# Side-chain swaps in a minibinder against transcription elongation factor GreAB

The target is transcription elongation factor GreAB from Myxococcota, possibly a single domain of the protein. Its site combines a helical surface, rich in arginine but also bearing acidic side chains, with neighboring strands and loops.

Target sequence: MKKADIVAAARAQIRRDLERTRARAEETRQAATHEEARPENDKDTRGLEASYLARGQAMRAEELEEADGRLRFLALRDYGPDDPIGLAALITVEVDEDERLYFLSPVSGGLEVEVDGQRVQLITPASPVGRALVDKLEGDELDLRLAGRTRTLTITKLS

Starting binder, 87 residues: SMSPEDQFLQFYDENPDQADLSMLERLRRFLKQKIRQAREQGKSVDQIMDMLFYMVDETEDFAVEMGVTNEEVDDLFDELIELVVRQ

Structure prediction before any mutation:
Amino acid sequence: MKKADIVAAARAQIRRDLERTRARAEETRQAATHEEARPENDKDTRGLEASYLARGQAMRAEELEEADGRLRFLALRDYGPDDPIGLAALITVEVDEDERLYFLSPVSGGLEVEVDGQRVQLITPASPVGRALVDKLEGDELDLRLAGRTRTLTITKLS
Amino acid sequence: SMSPEDQFLQFYDENPDQADLSMLERLRRFLKQKIRQAREQGKSVDQIMDMLFYMVDETEDFAVEMGVTNEEVDDLFDELIELVVRQ
Repeated sequence: MKKADIVAAARAQIRRDLERTRARAEETRQAATHEEARPENDKDTRGLEASYLARGQAMRAEELEEADGRLRFLALRDYGPDDPIGLAALITVEVDEDERLYFLSPVSGGLEVEVDGQRVQLITPASPVGRALVDKLEGDELDLRLAGRTRTLTITKLS
Repeated sequence: SMSPEDQFLQFYDENPDQADLSMLERLRRFLKQKIRQAREQGKSVDQIMDMLFYMVDETEDFAVEMGVTNEEVDDLFDELIELVVRQ
């Protein structure tokens, strides 16, 4: 599995999400156009709602564009058993007898991609799983409380 | 001082009776509580919206890590915007 393929798949998904956000923005614009024909009181309320929706959509699009740029310029490196986990690490973890494959990304935590028939989930240093894995080594075992449960994570492979 | 993610995790831990709810529903309840608290404090619509944008941004990655889709987060955000505006 190549890290460049993980990044490419993540960027492809980000671009799809950006197109979805742009489609929502067009729907908001069209709905606001129709609201101009309604009574003045309804128009004032609908105009305020449309303004906040447009703001949220613009913020989302900016975040997706920034995420794409951050992934485009992410420095990829290889990790060995003695290297503390950092950005661009590809991490195999055993959780509750299940194997999970994480990629430590600066952005887009939670994003899931498929590469070479395997699922890879992006995590970030700011999220609970990512925060717990930063600076760990291959072979480390740790406990992490998530969703009201304590789970044991074992780092079985680092690359 | 406590980040929105840590506030959500604390809310999650303080409400064990909600353990059977999906992560999306728990996030919805958390954010609605924050909106209600802000209204009780006399915050304006603009202040509540600024808070909402900040909190969604800061909790989204965690929620998605826990199985909420990006589309579900976007839909929830739109729902909460309507709630705040509607009074």

Every structure and effect described here comes from computational prediction, and none is measured.

Binder helices 3 and 4 supply most of the starting interface, while helix 1 reaches toward the target's loops. Each step makes one or more swaps in the binder and is compared with the running best, initially the starting design.

## 1. Asp46→Ile + Met49→Leu

The pair Asp46→Ile + Met49→Leu is predicted to weaken binding. Both original helix 3 residues meet target Tyr52, the aspartate through a hydrogen bond and the methionine through packing. The variant cannot be placed reliably on the target, so its contacts are unknown. A poorer fit around the tyrosine is plausible, but neither swap can be singled out, and both are dropped.

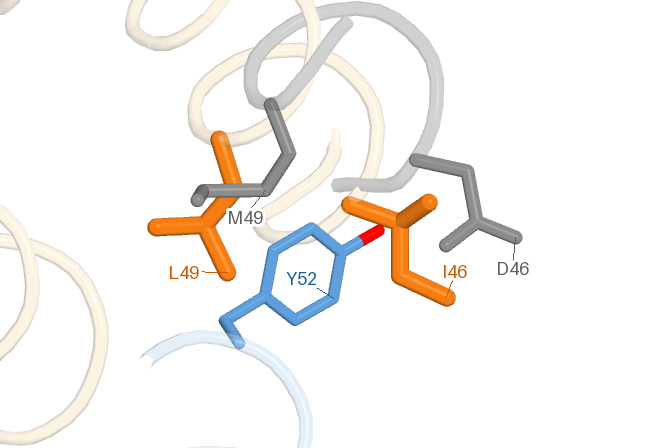
Asp46→Ile + Met49→Leu beside target Tyr52, with old side chains in gray, new ones in orange and the target residue in blue. Only one of the repeated predictions is pictured each time, with dashes for its possible hydrogen bonds; the description keeps to bonds found in a majority of the models.

## 2. Asp13→Arg + Glu71→Asp

Together, Asp13→Arg + Glu71→Asp are predicted to be harmless. In helix 1, the aspartate only grazes target Arg145 and Gly148, and the arginine finds no lasting partner. In helix 4, the shorter acid retains the salt bridge to target Arg20 but stops packing against it. The running best stands.

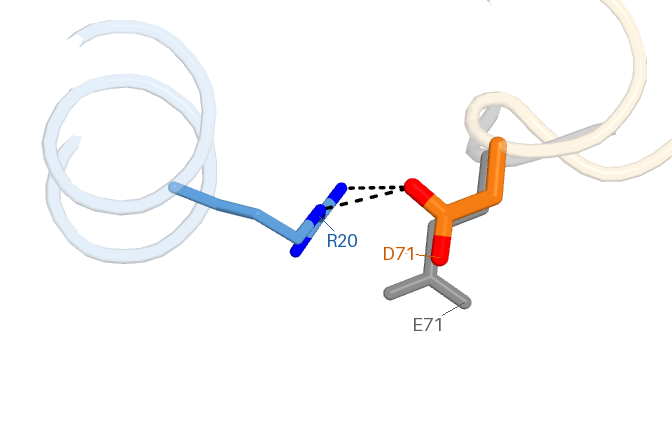
Glu71→Asp next to target Arg20.

## 3. Glu71→Asp

On its own, Glu71→Asp is computed to be neutral. Aspartate, one methylene shorter than glutamate, again keeps the charge pair with target Arg20 without the packing, which suggests that this packing contributes little. The swap is not kept.

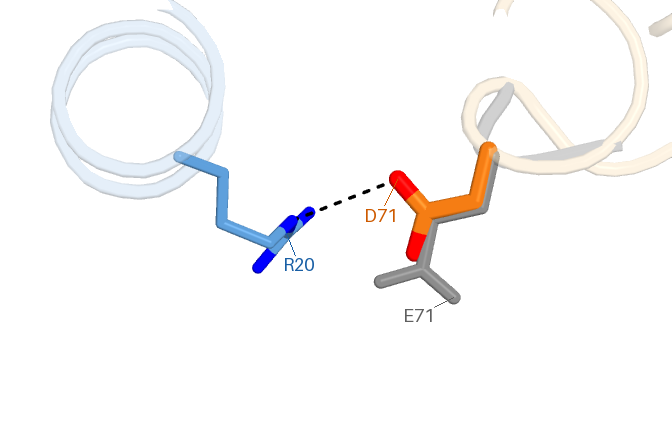
The single swap Glu71→Asp with target Arg20.

## 4. Glu71→Trp

The predicted effect of Glu71→Trp is negligible. The large aromatic ring lies against target Asp17 and Arg20, and the salt bridge to the latter disappears. New packing may offset the lost charge pair, or the position may simply matter little. Glutamate stays.

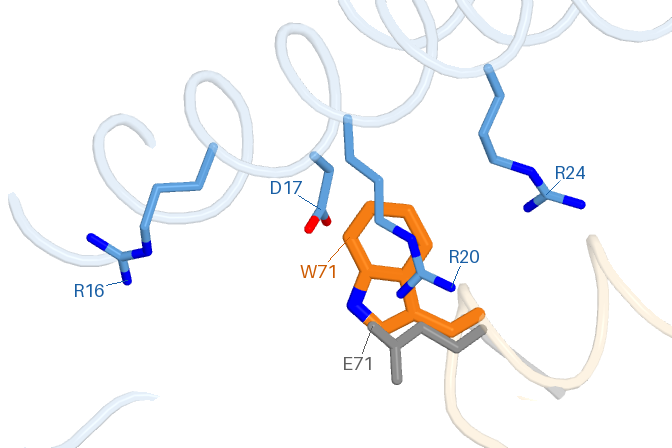
Glu71→Trp among target Arg16, Asp17, Arg20 and Arg24.

## 5. Asp75→Glu

Asp75→Glu, in helix 4, leaves predicted binding about the same. The longer acid gives up a salt bridge to target Arg24 and settles on no other partner. Binder Asp78 also pairs with that arginine, which may make the loss tolerable. The running best is unchanged.

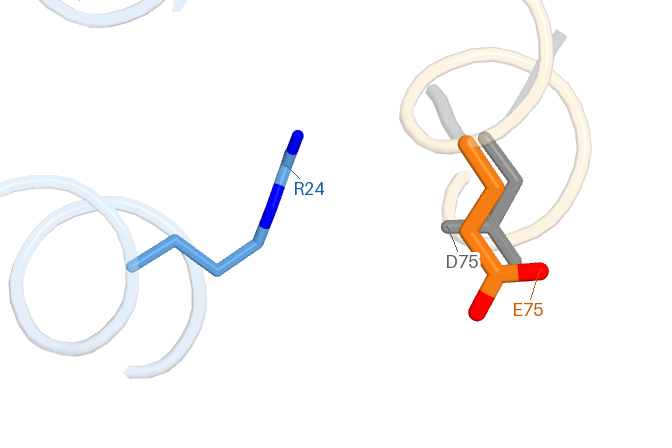
Asp75→Glu near target Arg24.

## 6. Phe53→Gln

Phe53→Gln is predicted to be harmful. From helix 3, the phenylalanine rests on target Arg55, Gly56 and Met59, whereas the glutamine variant yields no dependable binding arrangement. Glycine leaves room on a helix surface, and a flat nonpolar ring probably covers that space better than a flexible polar amide. Phenylalanine is retained.

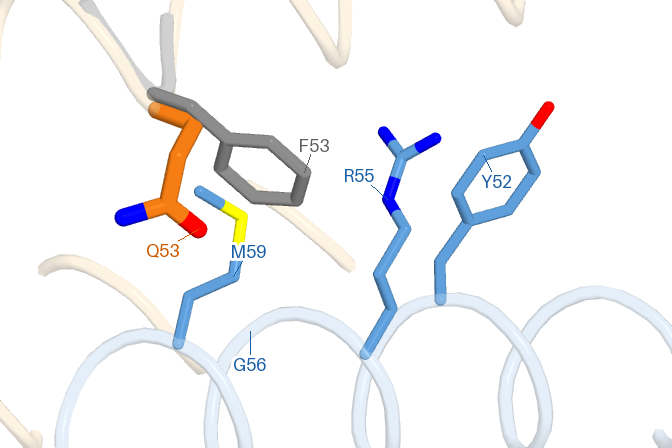
Phe53→Gln facing target Tyr52, Arg55, Gly56 and Met59.

## 7. Glu71→Gly

With Glu71→Gly, computed binding is essentially unchanged. Removing the side chain ends both the packing and the salt bridge with target Arg20. Since aspartate, tryptophan and glycine all fare alike, this position appears to carry little of the interface. The swap is set aside.

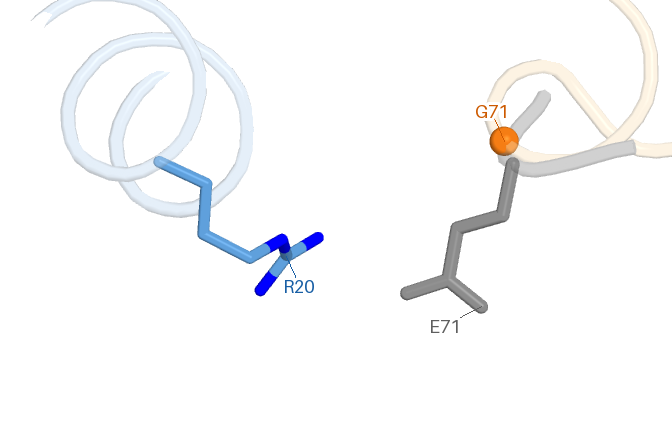
Glu71→Gly opposite target Arg20.

## 8. Glu60→Arg

Glu60→Arg, in helix 3, is predicted to strengthen binding greatly. The glutamate forms a salt bridge with target Arg60 but also sits near the negative charge of target Glu63. The new arginine packs against target Arg60 despite their shared positive charge, and binder Asp61 gains a hydrogen bond to the backbone of target Gly109.

Relief of the acid-acid repulsion and the added loop contact may outweigh the lost bridge, and arginines can stack their flat ends together. Even so, the contacts do not fully explain so large a gain. This variant becomes the running best.

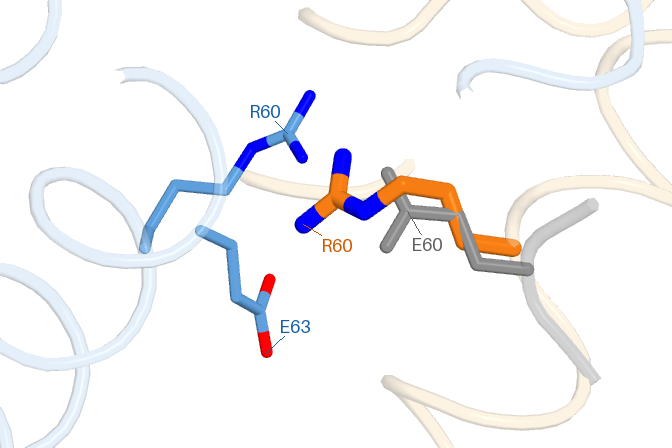
Binder Glu60→Arg with target Arg60 and Glu63.

## 9. Glu82→Arg

Glu82→Arg is computed to be favorable. The original helix 4 glutamate presses against target Glu49, bringing two negative charges together. Arginine preserves the packing and adds a salt bridge, so the gain likely comes from turning repulsion into attraction. The swap joins Glu60→Arg in the running best.

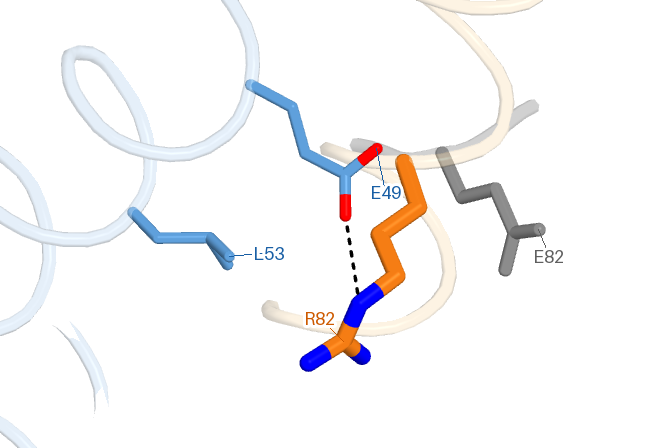
Glu82→Arg alongside target Glu49 and Leu53.

## 10. Asp46→Glu

Asp46→Glu is predicted to be harmless. The longer acid maintains the hydrogen bond to target Tyr52 and reaches target Arg55 for a salt bridge, while binder Val45 loses its packing on the tyrosine. These changes may cancel, and the swap is not carried forward.

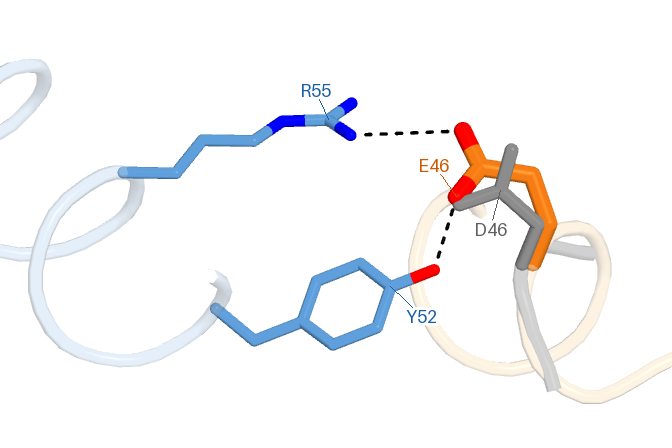
Asp46→Glu beside target Tyr52 and Arg55.

## 11. Glu5→Lys

The charge reversal Glu5→Lys, in helix 1, has little predicted effect. Glutamate lies on target Pro128 and pairs with target Arg131, whereas lysine merely brushes target Ala126, Ser127 and Pro128. The original contacts seem dispensable, and the running best remains as it is.

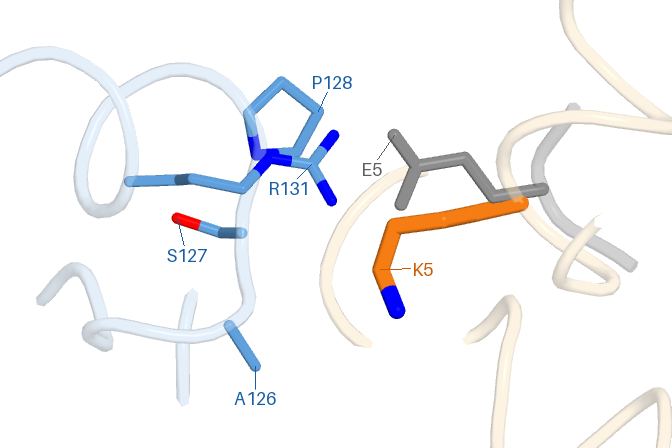
Glu5→Lys near target Ala126, Ser127, Pro128 and Arg131.

## 12. Arg60→Trp + Asp61→Glu

For Arg60→Trp + Asp61→Glu, the predicted effect is negative. Tryptophan still packs against target Arg60, but the lengthened acid loses the backbone hydrogen bond to target Gly109 and only skims that region. Binder Asp74 also loses its salt bridge to target Arg60. The loop may suit aspartate's shorter reach, or the bulky ring may disturb its neighbors; this step cannot separate the two. Neither swap is kept.

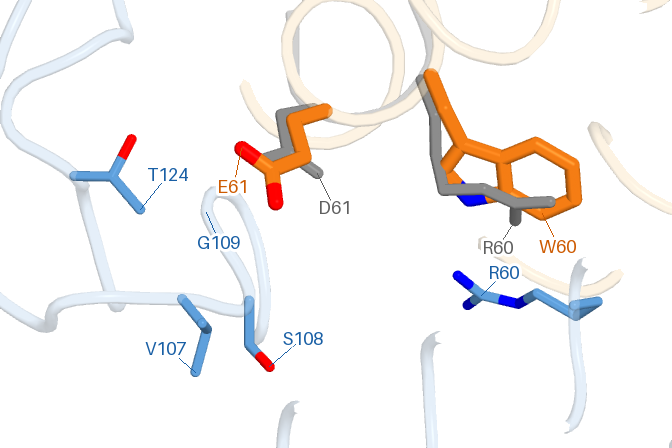
Binder Arg60→Trp + Asp61→Glu with target Arg60, Val107, Ser108, Gly109 and Thr124.

## 13. Phe62→Val

Phe62→Val, in helix 3, is computed to be neutral. Both side chains contact target Pro128, although binder Glu5 no longer does so in the variant. A smaller nonpolar group appears sufficient against this proline. The running best keeps phenylalanine.

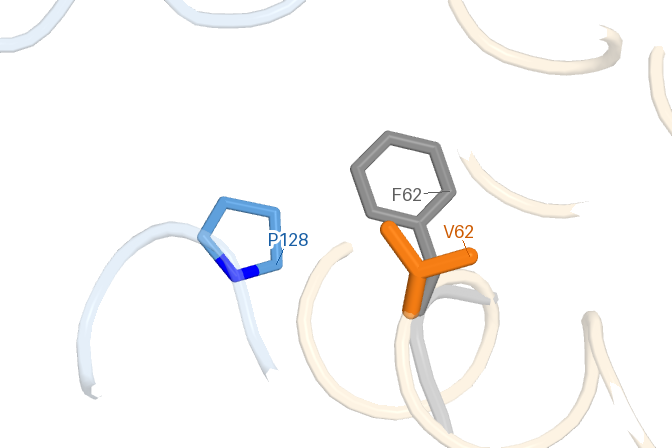
Phe62→Val against target Pro128.

## 14. Glu5→Ala

Predicted binding holds steady with Glu5→Ala. The short, uncharged alanine retains neither the packing on target Pro128 nor the salt bridge to target Arg131. As with lysine, the result suggests that little depends on this glutamate. The swap is not adopted.

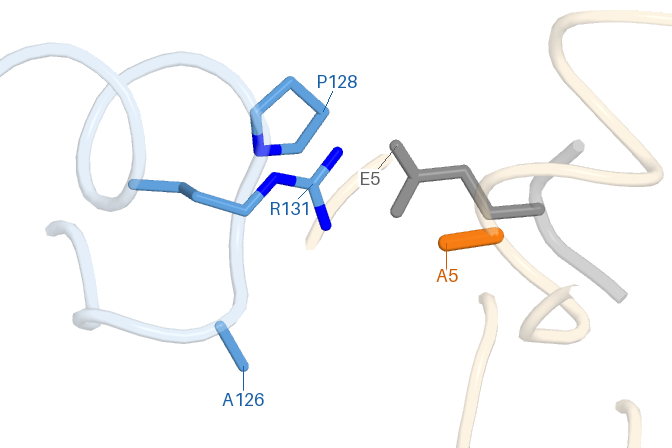
Glu5→Ala with target Ala126, Pro128 and Arg131.

## 15. Asp61→His + Arg82→His

The combination Asp61→His + Arg82→His is computed to be strongly unfavorable. Binder His61 touches target Gly109 and Ser127 but lacks the aspartate's backbone hydrogen bond. Binder His82 offers target Glu49 a hydrogen bond in place of a salt bridge. Elsewhere, binder Asp74 loses polar links to target Arg24 and Arg60.

Histidine is mostly uncharged at neutral pH, so it may substitute poorly for either charged residue, though each swap's share is unknown. Both are discarded.

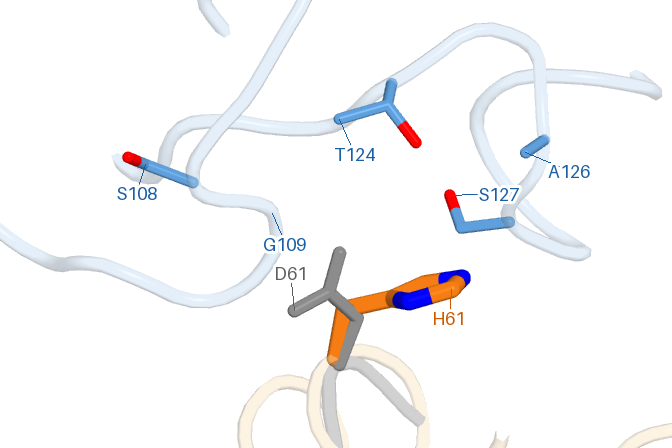
Asp61→His among target Ser108, Gly109, Thr124, Ala126 and Ser127.

## 16. Glu71→Gln

Glu71→Gln is predicted to be harmless. In the running best, the glutamate simply packs against target Arg20, and the neutral amide does the same. This fits the position's earlier tolerance, and nothing is carried forward.

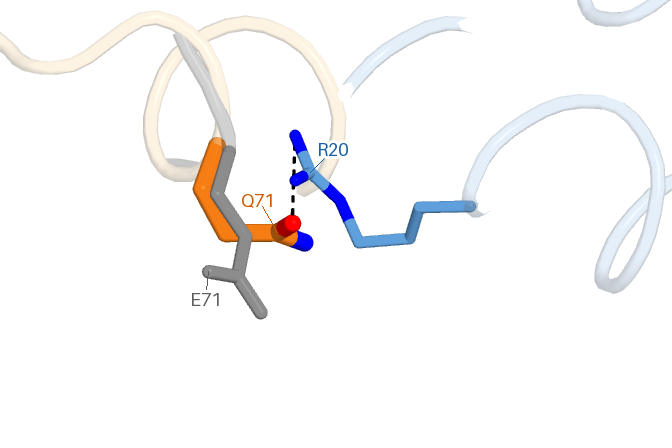
Glu71→Gln beside target Arg20.

## 17. Asp57→Phe + Phe77→Gln

The pair Asp57→Phe + Phe77→Gln is predicted to be helpful. In helix 3, an acid close to target Glu63 gives way to a ring that packs against it. In helix 4, a ring resting on target Gly56 becomes a glutamine that hardly reaches it. Trading repulsion for packing is a plausible source of the gain, but neither swap is tested alone. Both enter the running best.

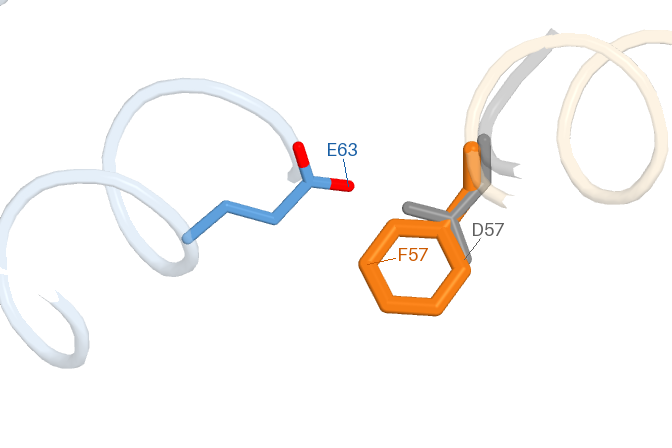
Asp57→Phe facing target Glu63.

## 18. Asp13→Glu

Asp13→Glu makes no appreciable difference to computed binding. In the running best, this helix 1 aspartate forms a salt bridge with target Arg145, and glutamate preserves it. Either length seems to fit, and aspartate stays.

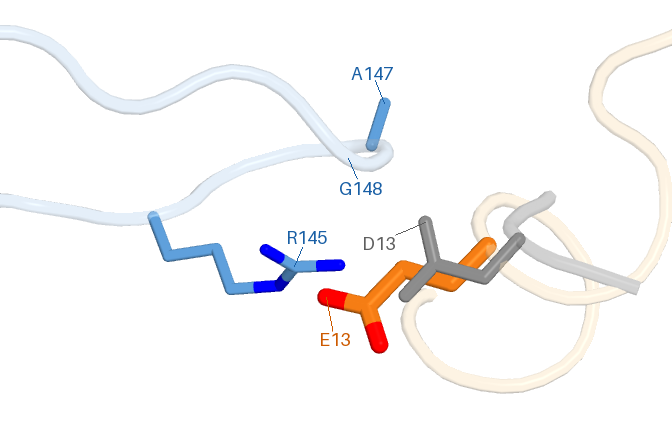
Asp13→Glu near target Arg145, Ala147 and Gly148.

## The overall best design

The best design carries Asp57→Phe + Glu60→Arg + Phe77→Gln + Glu82→Arg. It is predicted to bind far better than the start, and its interface is modelled with confidence.

Final sequence: SMSPEDQFLQFYDENPDQADLSMLERLRRFLKQKIRQAREQGKSVDQIMDMLFYMVFETRDFAVEMGVTNEEVDDLQDELIRLVVRQ

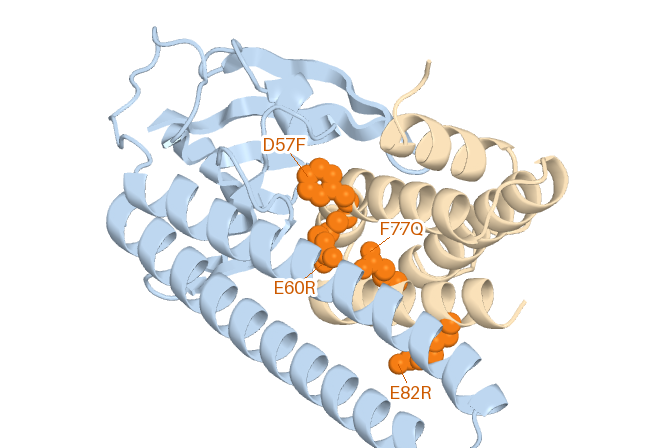
The whole final complex, with the target in pale blue, the binder in pale orange and side chains that differ from the start as orange spheres.

## What this target wants from a binder

Although the site is rich in arginine, the predictions favor keeping binder acids away from target Glu49 and Glu63: every improvement removes such a pairing. They prefer arginine at binder positions 60 and 82, each supported by a single swap, and binder Phe57 with Gln77, supported only as a pair.

They also favor preserving binder Phe53 over target Gly56, an acid at binder position 46 with binder Met49 around target Tyr52, and binder Asp61 at the backbone of target Gly109. Of these, only Phe53 is shown to matter by a lone swap. The binder changes to avoid are glutamine at 53, Ile46 with Leu49, Trp60 with Glu61, and especially His61 with His82.

In the final model, binder Asp50, Asp74 and Asp78 pair with target arginines, while binder Ile81 and Val85 supply nonpolar packing, though none is varied here. Binder positions 5, 13, 62, 71 and 75 tolerate the swaps tried, so a modelled contact alone does not show that a particular side chain is needed.